The target is a DUF2249 domain-containing protein from Hyphomicrobiales.

Target sequence: MTPIAAETERVIDIKDIDPRHRHMIIQQLVAHLAPGASLQLVVDHDPKPLRFQLEAKHGAHCQWTYLEQGPDIWRVRLQL

Starting antibody Fv, with the heavy chain (HC) and light chain (LC) each numbered sequentially: VH: QVQLQESGPGLVAPSQSLSITCTVSGFSRTSSYTNWVRQPPGKGLEWLGMIYSSGSTYYNSALKSRLSISKDNSKSQVFLKMNSLHTDDTARYYCAREDGAYMVYWGQGTTLTVSS VL: DIVLTQSPASLSASVGETVTITCRASGNDVDYSAWYQQKQGKSPQLLVYYVPFLADGVPSRFSGSGSGTQYSLKINSLQPDDFGSYYCQHLSPDGDTFGGGTKLEIK

Predicted starting complex, target first:
């Protein structure tokens, strides 16, 4: 039986999102996470500026976990 | 290494149209914006507009009625057209390519003089 | 449209001093700030992006900060090569705005 978090967790490939809209879209997705829910972001670089913005807005409530660290694929789990 | 080169007419009469070409070489596989920025002699930078890899365009609202940005991916070129030129349009015109959301790669610019 | 108010318009300082240039946006969006340096006769170069992140090759004596509607560029231990013009930028999804510029003169 697949873990419930793996079956309900959204995985978002953000490299196809226009960089100028990317941060706003991700902030909206995070703001609408249910308690205990998480999402994954997939991108082609280390998304340090996005992390900086999320930590400034949410502080320690937004957990950032690297699942994959390049060089071609970067994957991050976000959880409130 | 990414390099940009602007080419344009140099001198144009008032009321005529400007066409400037930005040729991009060495560019990465990442989708990005190409921007047009001008600088009148002795003055600051003015953003004109941009085009995304998809073809979406955005313009400075004050100049929008006179501007058109287009591209030709097969030649790695981006074009700026500006109609109804005034002497106030005299400036150095830059193209700049983003890496992520900020202008990392700049051409050397090309000077446009609008004069009779 | 966002209006950027950059100050000072010009600044003189000695080698070894620390200077701060400020930029204030008319909106409430600090996330998309950047700073560019333009040396005389050259194209602009990105220094700082997304508030504190240094562009490749920029010395650590440059630093960006800001929150709310105000951003700052700080240059520690000014070097002769630092003189020129500095521009703040605010990026929105639909376009850019530059500040009016700061001319930094050494001595």
């Amino acid at each position: 039986m697949t873990p419930i978090a793996a079956e309900t967790e959204r995985v978002i490939d953000i490299k196809d999102i226009d960089p100028r809209h990317r941060h706003m879209i991700i902030q909206q997705l995070v703001a609408h996470l249910a308690p205990g829910a998480s999402l994954q972001l997939v991108v082609d670089h280390d998304p340090k500026p996005l992390r900086f913005q999320l930590e400034a807005k949410h502080g320690a409530h937004c957990q950032w976990t690297y699942l994959e660290q390049g060089p071609d694929i970067w994957r991050v789990r976000l959880q409130l | 290494q990414v390099q940009l080169q602007e080419s344009g007419p140099g001198l144009v009469a008032p009321s005529q149209s400007l066409s400037i070409t930005c040729t991009v070489s060495g560019f990465s596989r990442t989708s990005s914006y190409t921007n047009w920025v001008r600088q009148p002699p002795g003055k600051g930078l003015e953003w004109l507009g941009m085009i995304y890899s998809s073809g979406s365009t955005y313009y400075n609202s004050a100049l929008k009625s006179r501007l058109s940005i287009s591209k030709d991916n097969s030649k790695s070129q981006v074009f700026l057209k500006m109609n109804s030129l005034h002497t106030d349009d005299t400036a150095r015109y830059y193209c700049a390519r983003e890496d992520g959301a900020y202008m990392v790669y700049w051409g050397q610019g090309t000077t446009l003089t609008v004069s009779s | 449209d966002i209006v950027l108010t950059q100050s000072p318009a010009s600044l003189s300082a000695s080698v070894g001093e620390t200077v701060t240039i400020t930029c204030r946006a008319s909106g409430n969006d600090v996330d998309y700030s950047a700073w560019y340096q333009q040396k005389q006769g050259k194209s602009p170069q990105l220094l700082v992006y997304y508030v504190p992140f240094l562009a490749d090759g920029v010395p650590s004596r440059f630093s960006g900060s800001g929150s709310g509607t105000q951003y700052s560029l700080k240059i520690n231990s000014l070097q002769p090569d630092d003189f020129g013009s500095y521009y703040c930028q605010h990026l929105s999804p639909d376009g850019d705005t530059f500040g009016g510029g700061t001319k930094l003169e050494i001595k």

All structures and effects below are computed by a prediction model, and none has been confirmed by experiment.

## Mutant 1

The changes are LC Y50->R in CDR-L2 and LC D94->G in CDR-L3. LC Y50 rests against target H23 and P49, while LC D94 has no consistent partner.

Predicted binding is much weaker, and the starting design remains the parent sequence. The model cannot place the mutant with confidence. A flexible, charged arginine may be a poor substitute for a flat ring on this surface, though the glycine could also loosen CDR-L3.

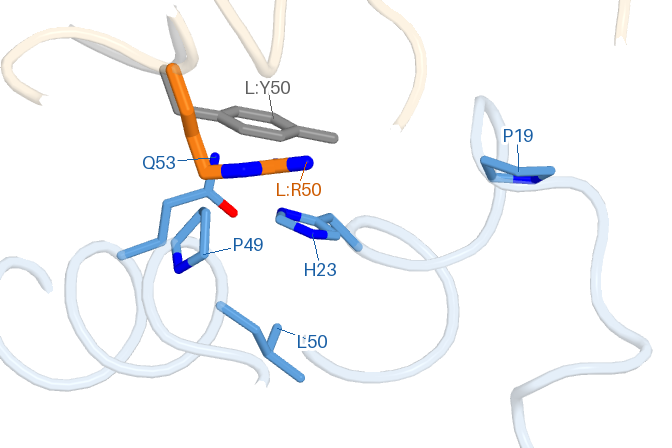
LC Y50->R near target H23, P49 and Q53, with the mutant laid onto the parent pose, the old side chain in gray, the new one in orange and target residues in blue. Throughout, dashed lines are the polar contacts of just the one model drawn; some don't hold up in repeat predictions, and the text doesn't count them.

## Mutant 2

LC V51->I and LC F53->L both fall in CDR-L2. LC V51 makes no lasting contact, whereas LC F53 lies against target K48, P49 and F52.

The pair is predicted to be deleterious and is dropped. No reliable pose emerges. Leucine keeps the hydrophobic character but may cover this patch less well than a ring, although its effect cannot be separated from that of the isoleucine.

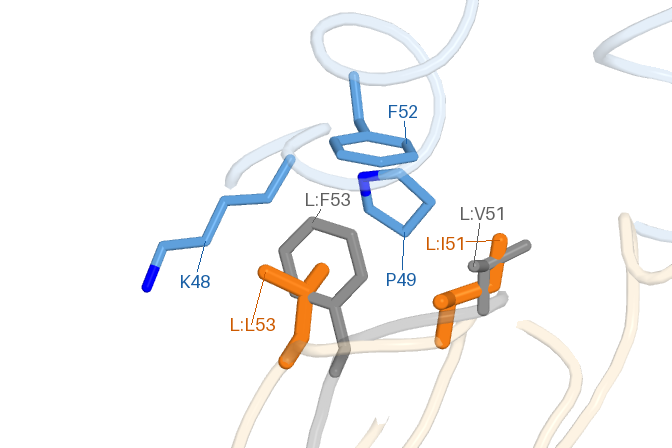
LC F53->L and LC V51->I with target K48, P49 and F52.

## Mutant 3

LC L91->F alters a CDR-L3 residue that sits against target R20.

The modelled interaction gets stronger, and this mutant becomes the parent sequence. The phenylalanine has the same partner as the leucine. An aromatic ring can offer a broader surface to an arginine and interact with its positive charge, which plausibly explains the gain.

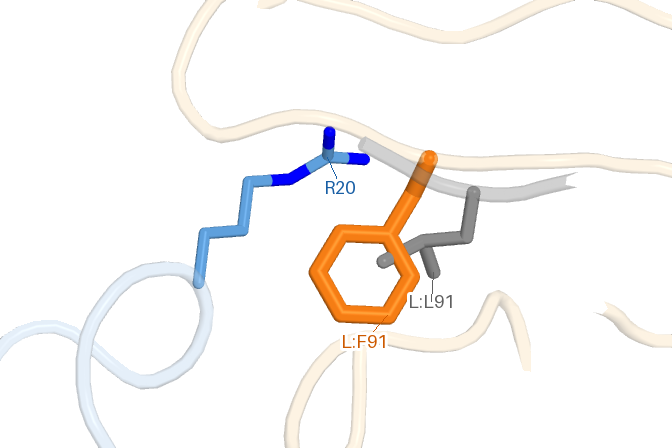
LC L91->F beside target R20.

## Mutant 4

This mutant combines LC Y49->S in the framework with LC Y50->F. LC Y49 only grazes target P49, and LC Y50 contacts target H23 and P49.

It is inferior by the score, so the parent sequence stays. LC F50 keeps the tyrosine's partners, but LC S49 has no stable contact, and HC A101 in CDR-H3 loses its packing on target R20. Removing the framework ring may leave nearby loops less well supported, or the hydroxyl of LC Y50 may matter.

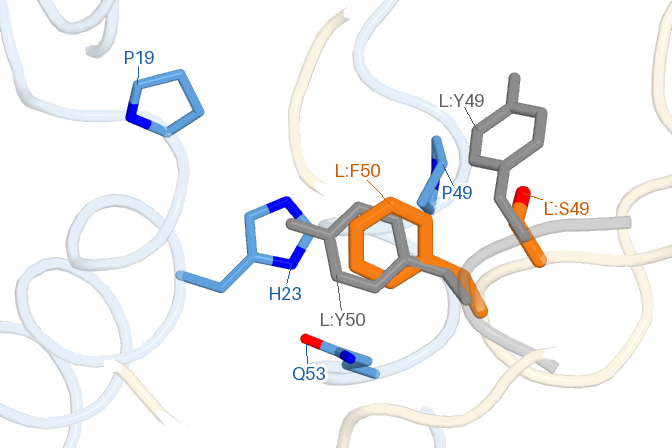
LC Y50->F and LC Y49->S with target P19, H23, P49 and Q53.

## Mutant 5

The changes are HC Y33->E in CDR-H1 and HC M50->E in CDR-H2. HC Y33 hydrogen-bonds to target D18 and packs against target D18 and R20. HC M50 also contacts target R20.

Together they are predicted to be severely damaging, and neither is kept. The complex has no dependable pose. Acids might seem to suit an arginine, but target R20 already pairs with HC E98 and LC D96. Further glutamates probably crowd negative charge near target D18 while stripping away packing surface.

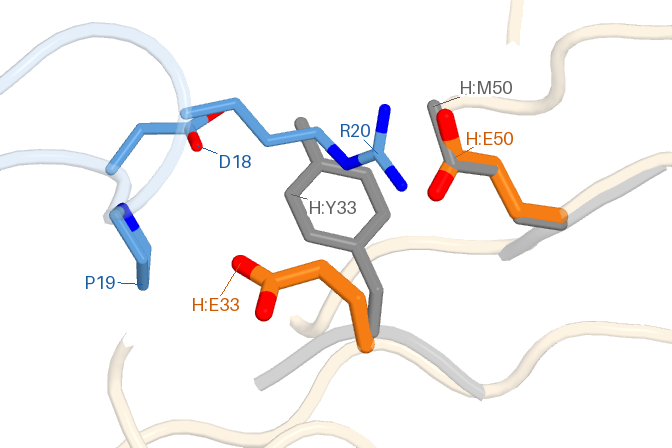
HC Y33->E and HC M50->E near target D18, P19 and R20, with the mutant overlaid on the parent pose.

## Mutant 6

HC S31->R in CDR-H1 is paired with LC S92->K in CDR-L3. HC S31 just brushes target P19, and LC S92 forms a backbone hydrogen bond to target R20.

Predicted binding is stronger, and both changes enter the parent sequence. HC R31 reaches target D16 to form a salt bridge, while LC K92 preserves the backbone bond. The new charge pair is a likely contributor, but neither change is tested alone.

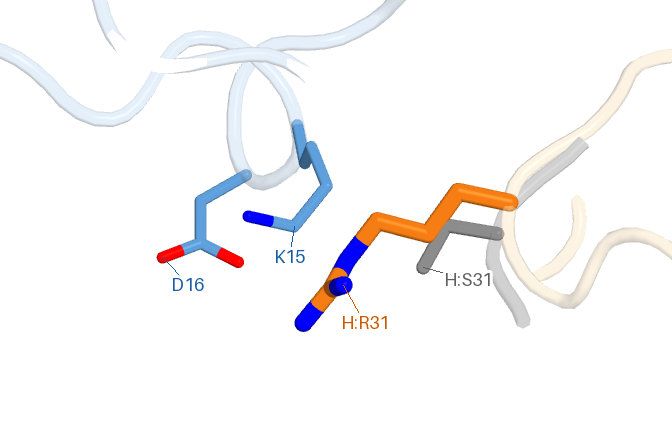
HC S31->R with target K15 and D16.

## Mutant 7

Here LC Y32->H in CDR-L1 accompanies LC Y49->F. In the current parent, LC Y32 lies against target H23 and M24, and LC Y49 is marginally in contact with target P49.

The modelled interaction gets weaker, and the mutant is set aside. LC F49 behaves much like the tyrosine. LC H32 retains only a faint contact with target H23, and LC P93 also loses target M24. The smaller, more polar ring seems to cover this target helix less well.

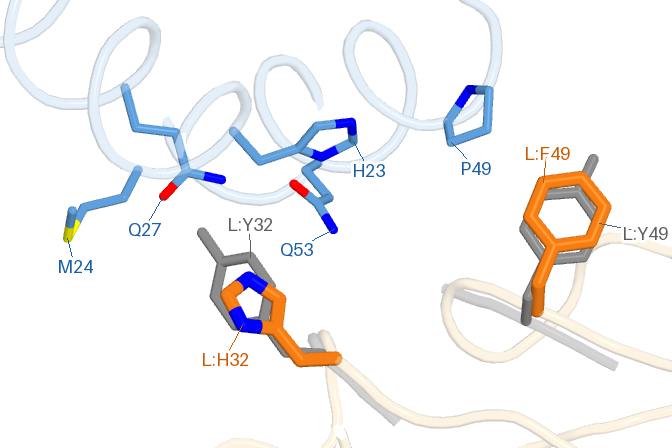
LC Y32->H and LC Y49->F with target H23, M24, Q27 and P49.

## Mutant 8

The changes are LC Y32->F and LC D96->R. LC Y32 contacts target H23 and M24, while LC D96 in CDR-L3 makes a salt bridge with target R20.

This mutant is far inferior by the score and is discarded. Its placement on the target is uncertain. Reversing the charge next to target R20 would turn attraction into repulsion, which is the likelier cause, though loss of the tyrosine hydroxyl may contribute.

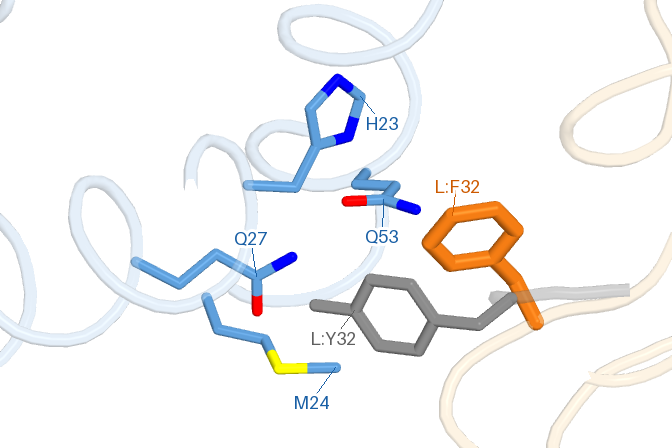
LC Y32->F near target H23, M24, Q27 and Q53, with the mutant superimposed on the parent pose.

## Mutant 9

HC Y52->K in CDR-H2 comes with HC E98->I in CDR-H3. HC Y52 covers target D18 and P19, and HC E98 forms a salt bridge with target R20.

Predicted binding is far weaker, leaving the parent sequence unchanged. The model settles on no trustworthy pose. Isoleucine cannot balance the arginine's charge, and lysine lacks a flat face to lay against the proline, so either change could be responsible.

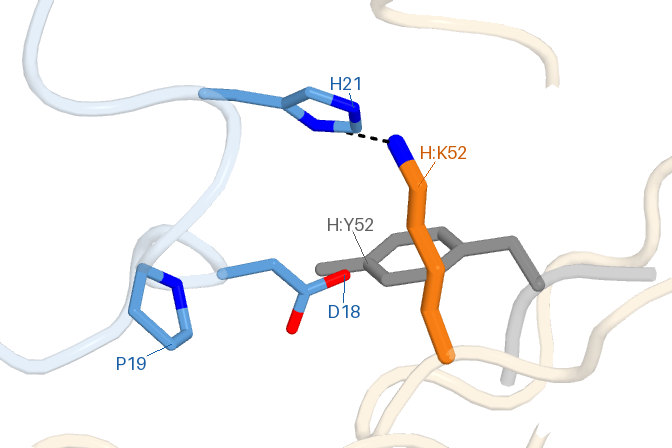
HC Y52->K with target D18, P19 and H21.

## Mutant 10

This mutant carries LC F53->Y and LC P93->S. LC F53 contacts target K48, P49 and F52, and LC P93 in CDR-L3 rests on target H21 and M24.

The combination is predicted to be strongly deleterious and is not retained. LC Y53 keeps the old contacts and adds a hydrogen bond to the backbone of target K48. However, LC S93 touches only target H21, and LC Y32 comes away from target H23 and M24. The lost packing may outweigh the new bond, perhaps because proline holds CDR-L3 in shape.

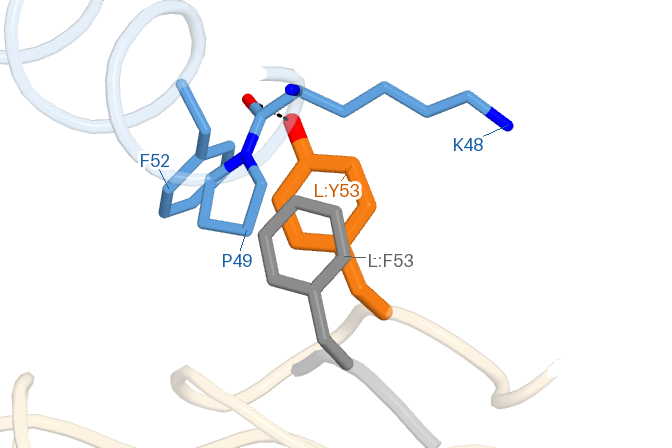
LC F53->Y with target K48, P49 and F52.

## Mutant 11

The changes are LC P52->F in CDR-L2 and LC G95->Y in CDR-L3. LC P52 sits against target F52, and LC G95 makes a backbone hydrogen bond to target R20.

The pair is predicted to be advantageous and is carried into the parent sequence. Both residues keep the same partners, so the contacts do not explain the gain. A larger aromatic surface against target F52 could help, but the credit cannot be assigned to either change.

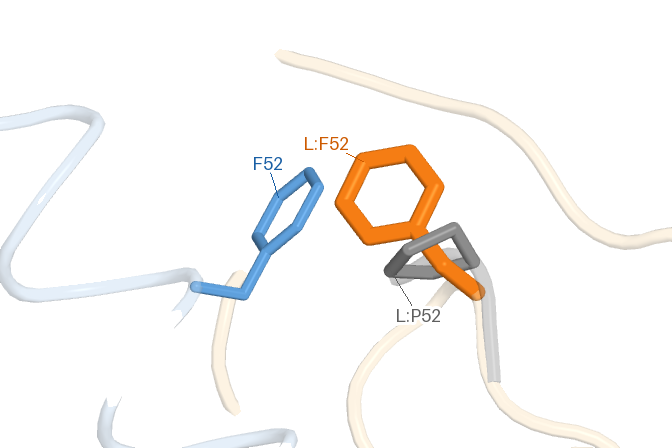
LC P52->F beside target F52.

## Mutant 12

LC P93->L is the only change, replacing the proline that contacts target H21 and M24.

The modelled interaction gets weaker, so the proline stays. Leucine reaches the same target residues, but LC Y32 loses target M24. HC R31 also loses the hydrogen bond it makes to the backbone of target K15 in the current parent. As with serine, replacing proline may disturb the neighboring packing.

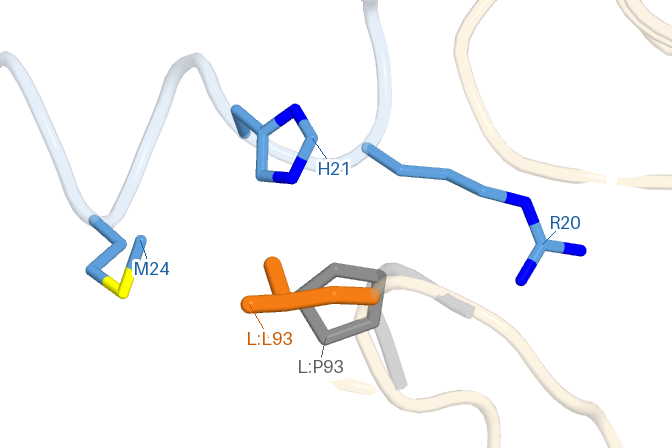
LC P93->L with target R20, H21 and M24.

## Mutant 13

LC F52->P restores the original proline, together with LC P93->L. In the parent, LC F52 contacts target F52, and LC P93 contacts target H21 and M24.

The mutant is inferior by the score and goes no further. LC P52 still meets target F52, LC L93 adds target R20 to its partners, and HC R31 gains packing on target D16. Yet LC Y32 loses target H23 and M24. The leucine is unfavorable by itself, so this says little about the reversion.

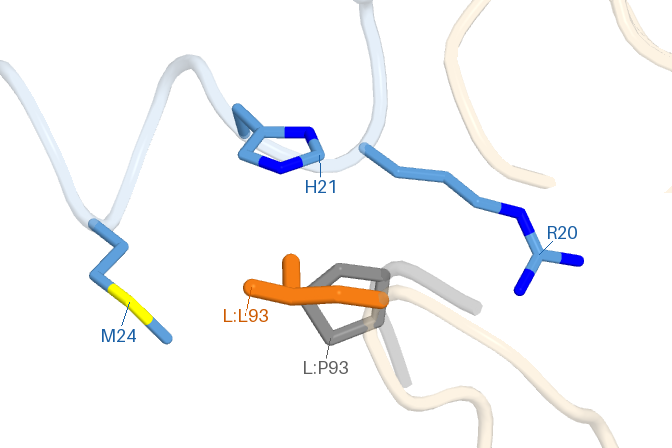
LC P93->L, from the double mutant with LC F52->P, beside target R20, H21 and M24.

## Mutant 14

HC G100->P in CDR-H3 is combined with LC P93->L. HC G100 skims target P19, while LC P93 lies on target H21 and M24.

Predicted binding is weaker, and the parent sequence is kept. HC P100 packs against target P19 and LC L93 keeps the proline's partners, but LC Y32 again loses target M24. HC R29 also comes close to the like-charged target R22. The leucine may account for the loss, and the added packing does not rescue it.

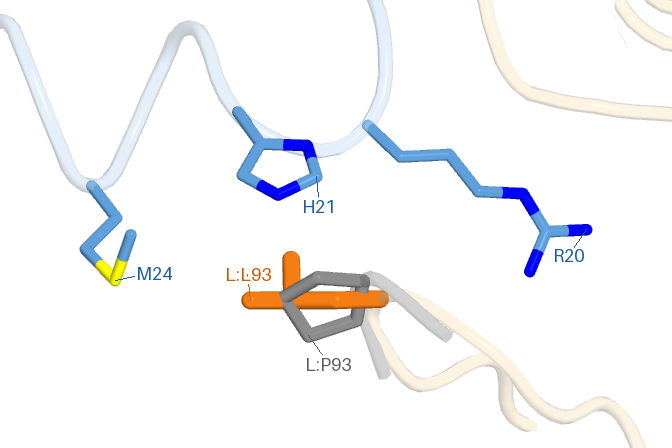
LC P93->L, from the double mutant with HC G100->P, beside target R20, H21 and M24.

## Mutant 15

LC F53->I alone replaces the ring that spans target K48, P49 and F52.

The change is predicted to be highly damaging and is rejected. Isoleucine keeps target P49 and F52 but misses target K48, and LC Y32 loses target M24. New contacts appear elsewhere: HC R29 meets target H45, and HC R31 packs on target D16 and bonds to its backbone. The binder seems to shift when a branched side chain replaces the ring. The earlier leucine result also fits a need for aromatic shape here.

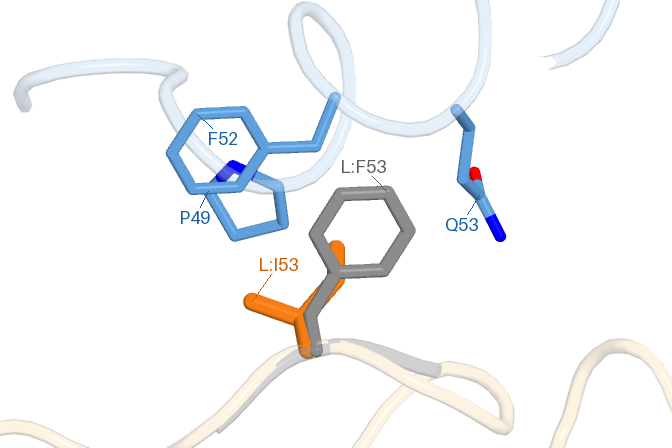
LC F53->I with target P49, F52 and Q53, with the parent binder laid onto the new pose.

## Mutant 16

The changes are HC G100->D and LC D96->V. HC G100 lightly touches target P19, and LC D96 forms a salt bridge with target R20.

The pair is predicted to be deleterious and is not adopted. HC D100 gains a salt bridge with target R22, but LC V96 hardly reaches target R20. HC A101 loses its packing on target R20, and HC R31 its bond to target K15. A peripheral charge pair apparently cannot replace the central one, in line with the result for arginine at LC 96.

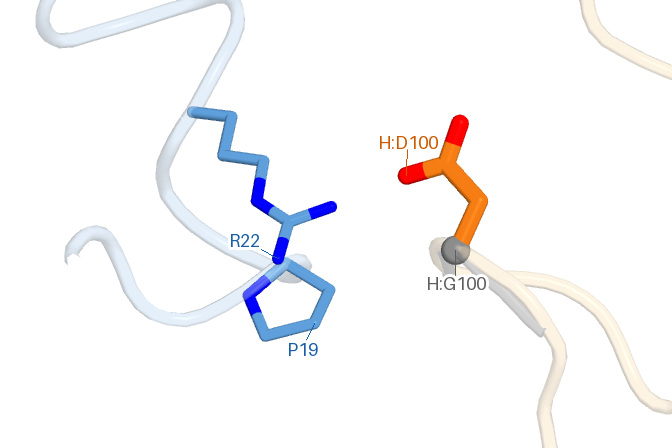
HC G100->D with target P19 and R22.

## Final design

The best design overall is mutant 11, which carries HC S31->R, LC P52->F, LC L91->F, LC S92->K and LC G95->Y. It is far superior to the start by the score, and its interface is predicted with confidence.

Final sequence: VH: QVQLQESGPGLVAPSQSLSITCTVSGFSRTRSYTNWVRQPPGKGLEWLGMIYSSGSTYYNSALKSRLSISKDNSKSQVFLKMNSLHTDDTARYYCAREDGAYMVYWGQGTTLTVSS VL: DIVLTQSPASLSASVGETVTITCRASGNDVDYSAWYQQKQGKSPQLLVYYVFFLADGVPSRFSGSGSGTQYSLKINSLQPDDFGSYYCQHFKPDYDTFGGGTKLEIK

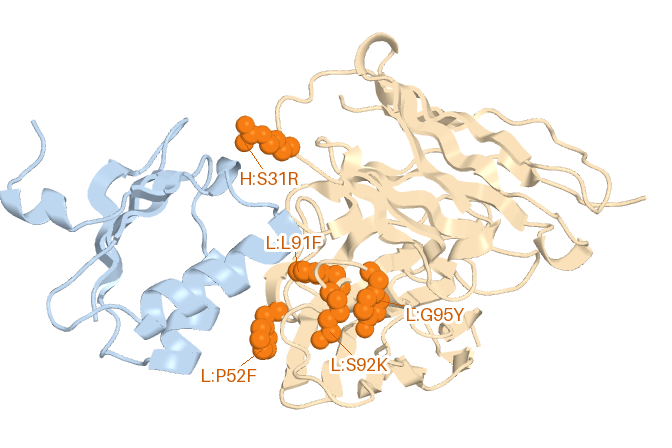
The whole final complex, with the target in pale blue, the binder in pale orange and side chains that differ from the start as orange spheres.

## What the predictions favor

The interface centers on target R20. The predictions favor acids at HC 98 and LC 96 to pair with it, and packing from HC Y33, M50 and A101. Phenylalanine is preferred to leucine at LC 91. LC 92 and 95 bond to target R20 through their backbones and accommodate lysine and tyrosine.

Rings cover the surrounding surface. HC Y33 and Y52 meet target D18 and P19, while LC Y32 and P93 cover target H21, H23 and M24. LC Y50, F52 and F53 lie over the patch around target K48, P49 and F52. At the edge, HC R31 can reach target K15 or D16, though its benefit is seen only in a paired change.

The clearest changes to avoid, each tested alone, are isoleucine at LC 53 and leucine at LC 93. Paired changes also argue against removing the acids beside target R20, putting charges in place of the packing residues, or shrinking LC Y32. An added hydrogen bond or salt bridge does not improve predicted binding in mutants that also give up these established contacts.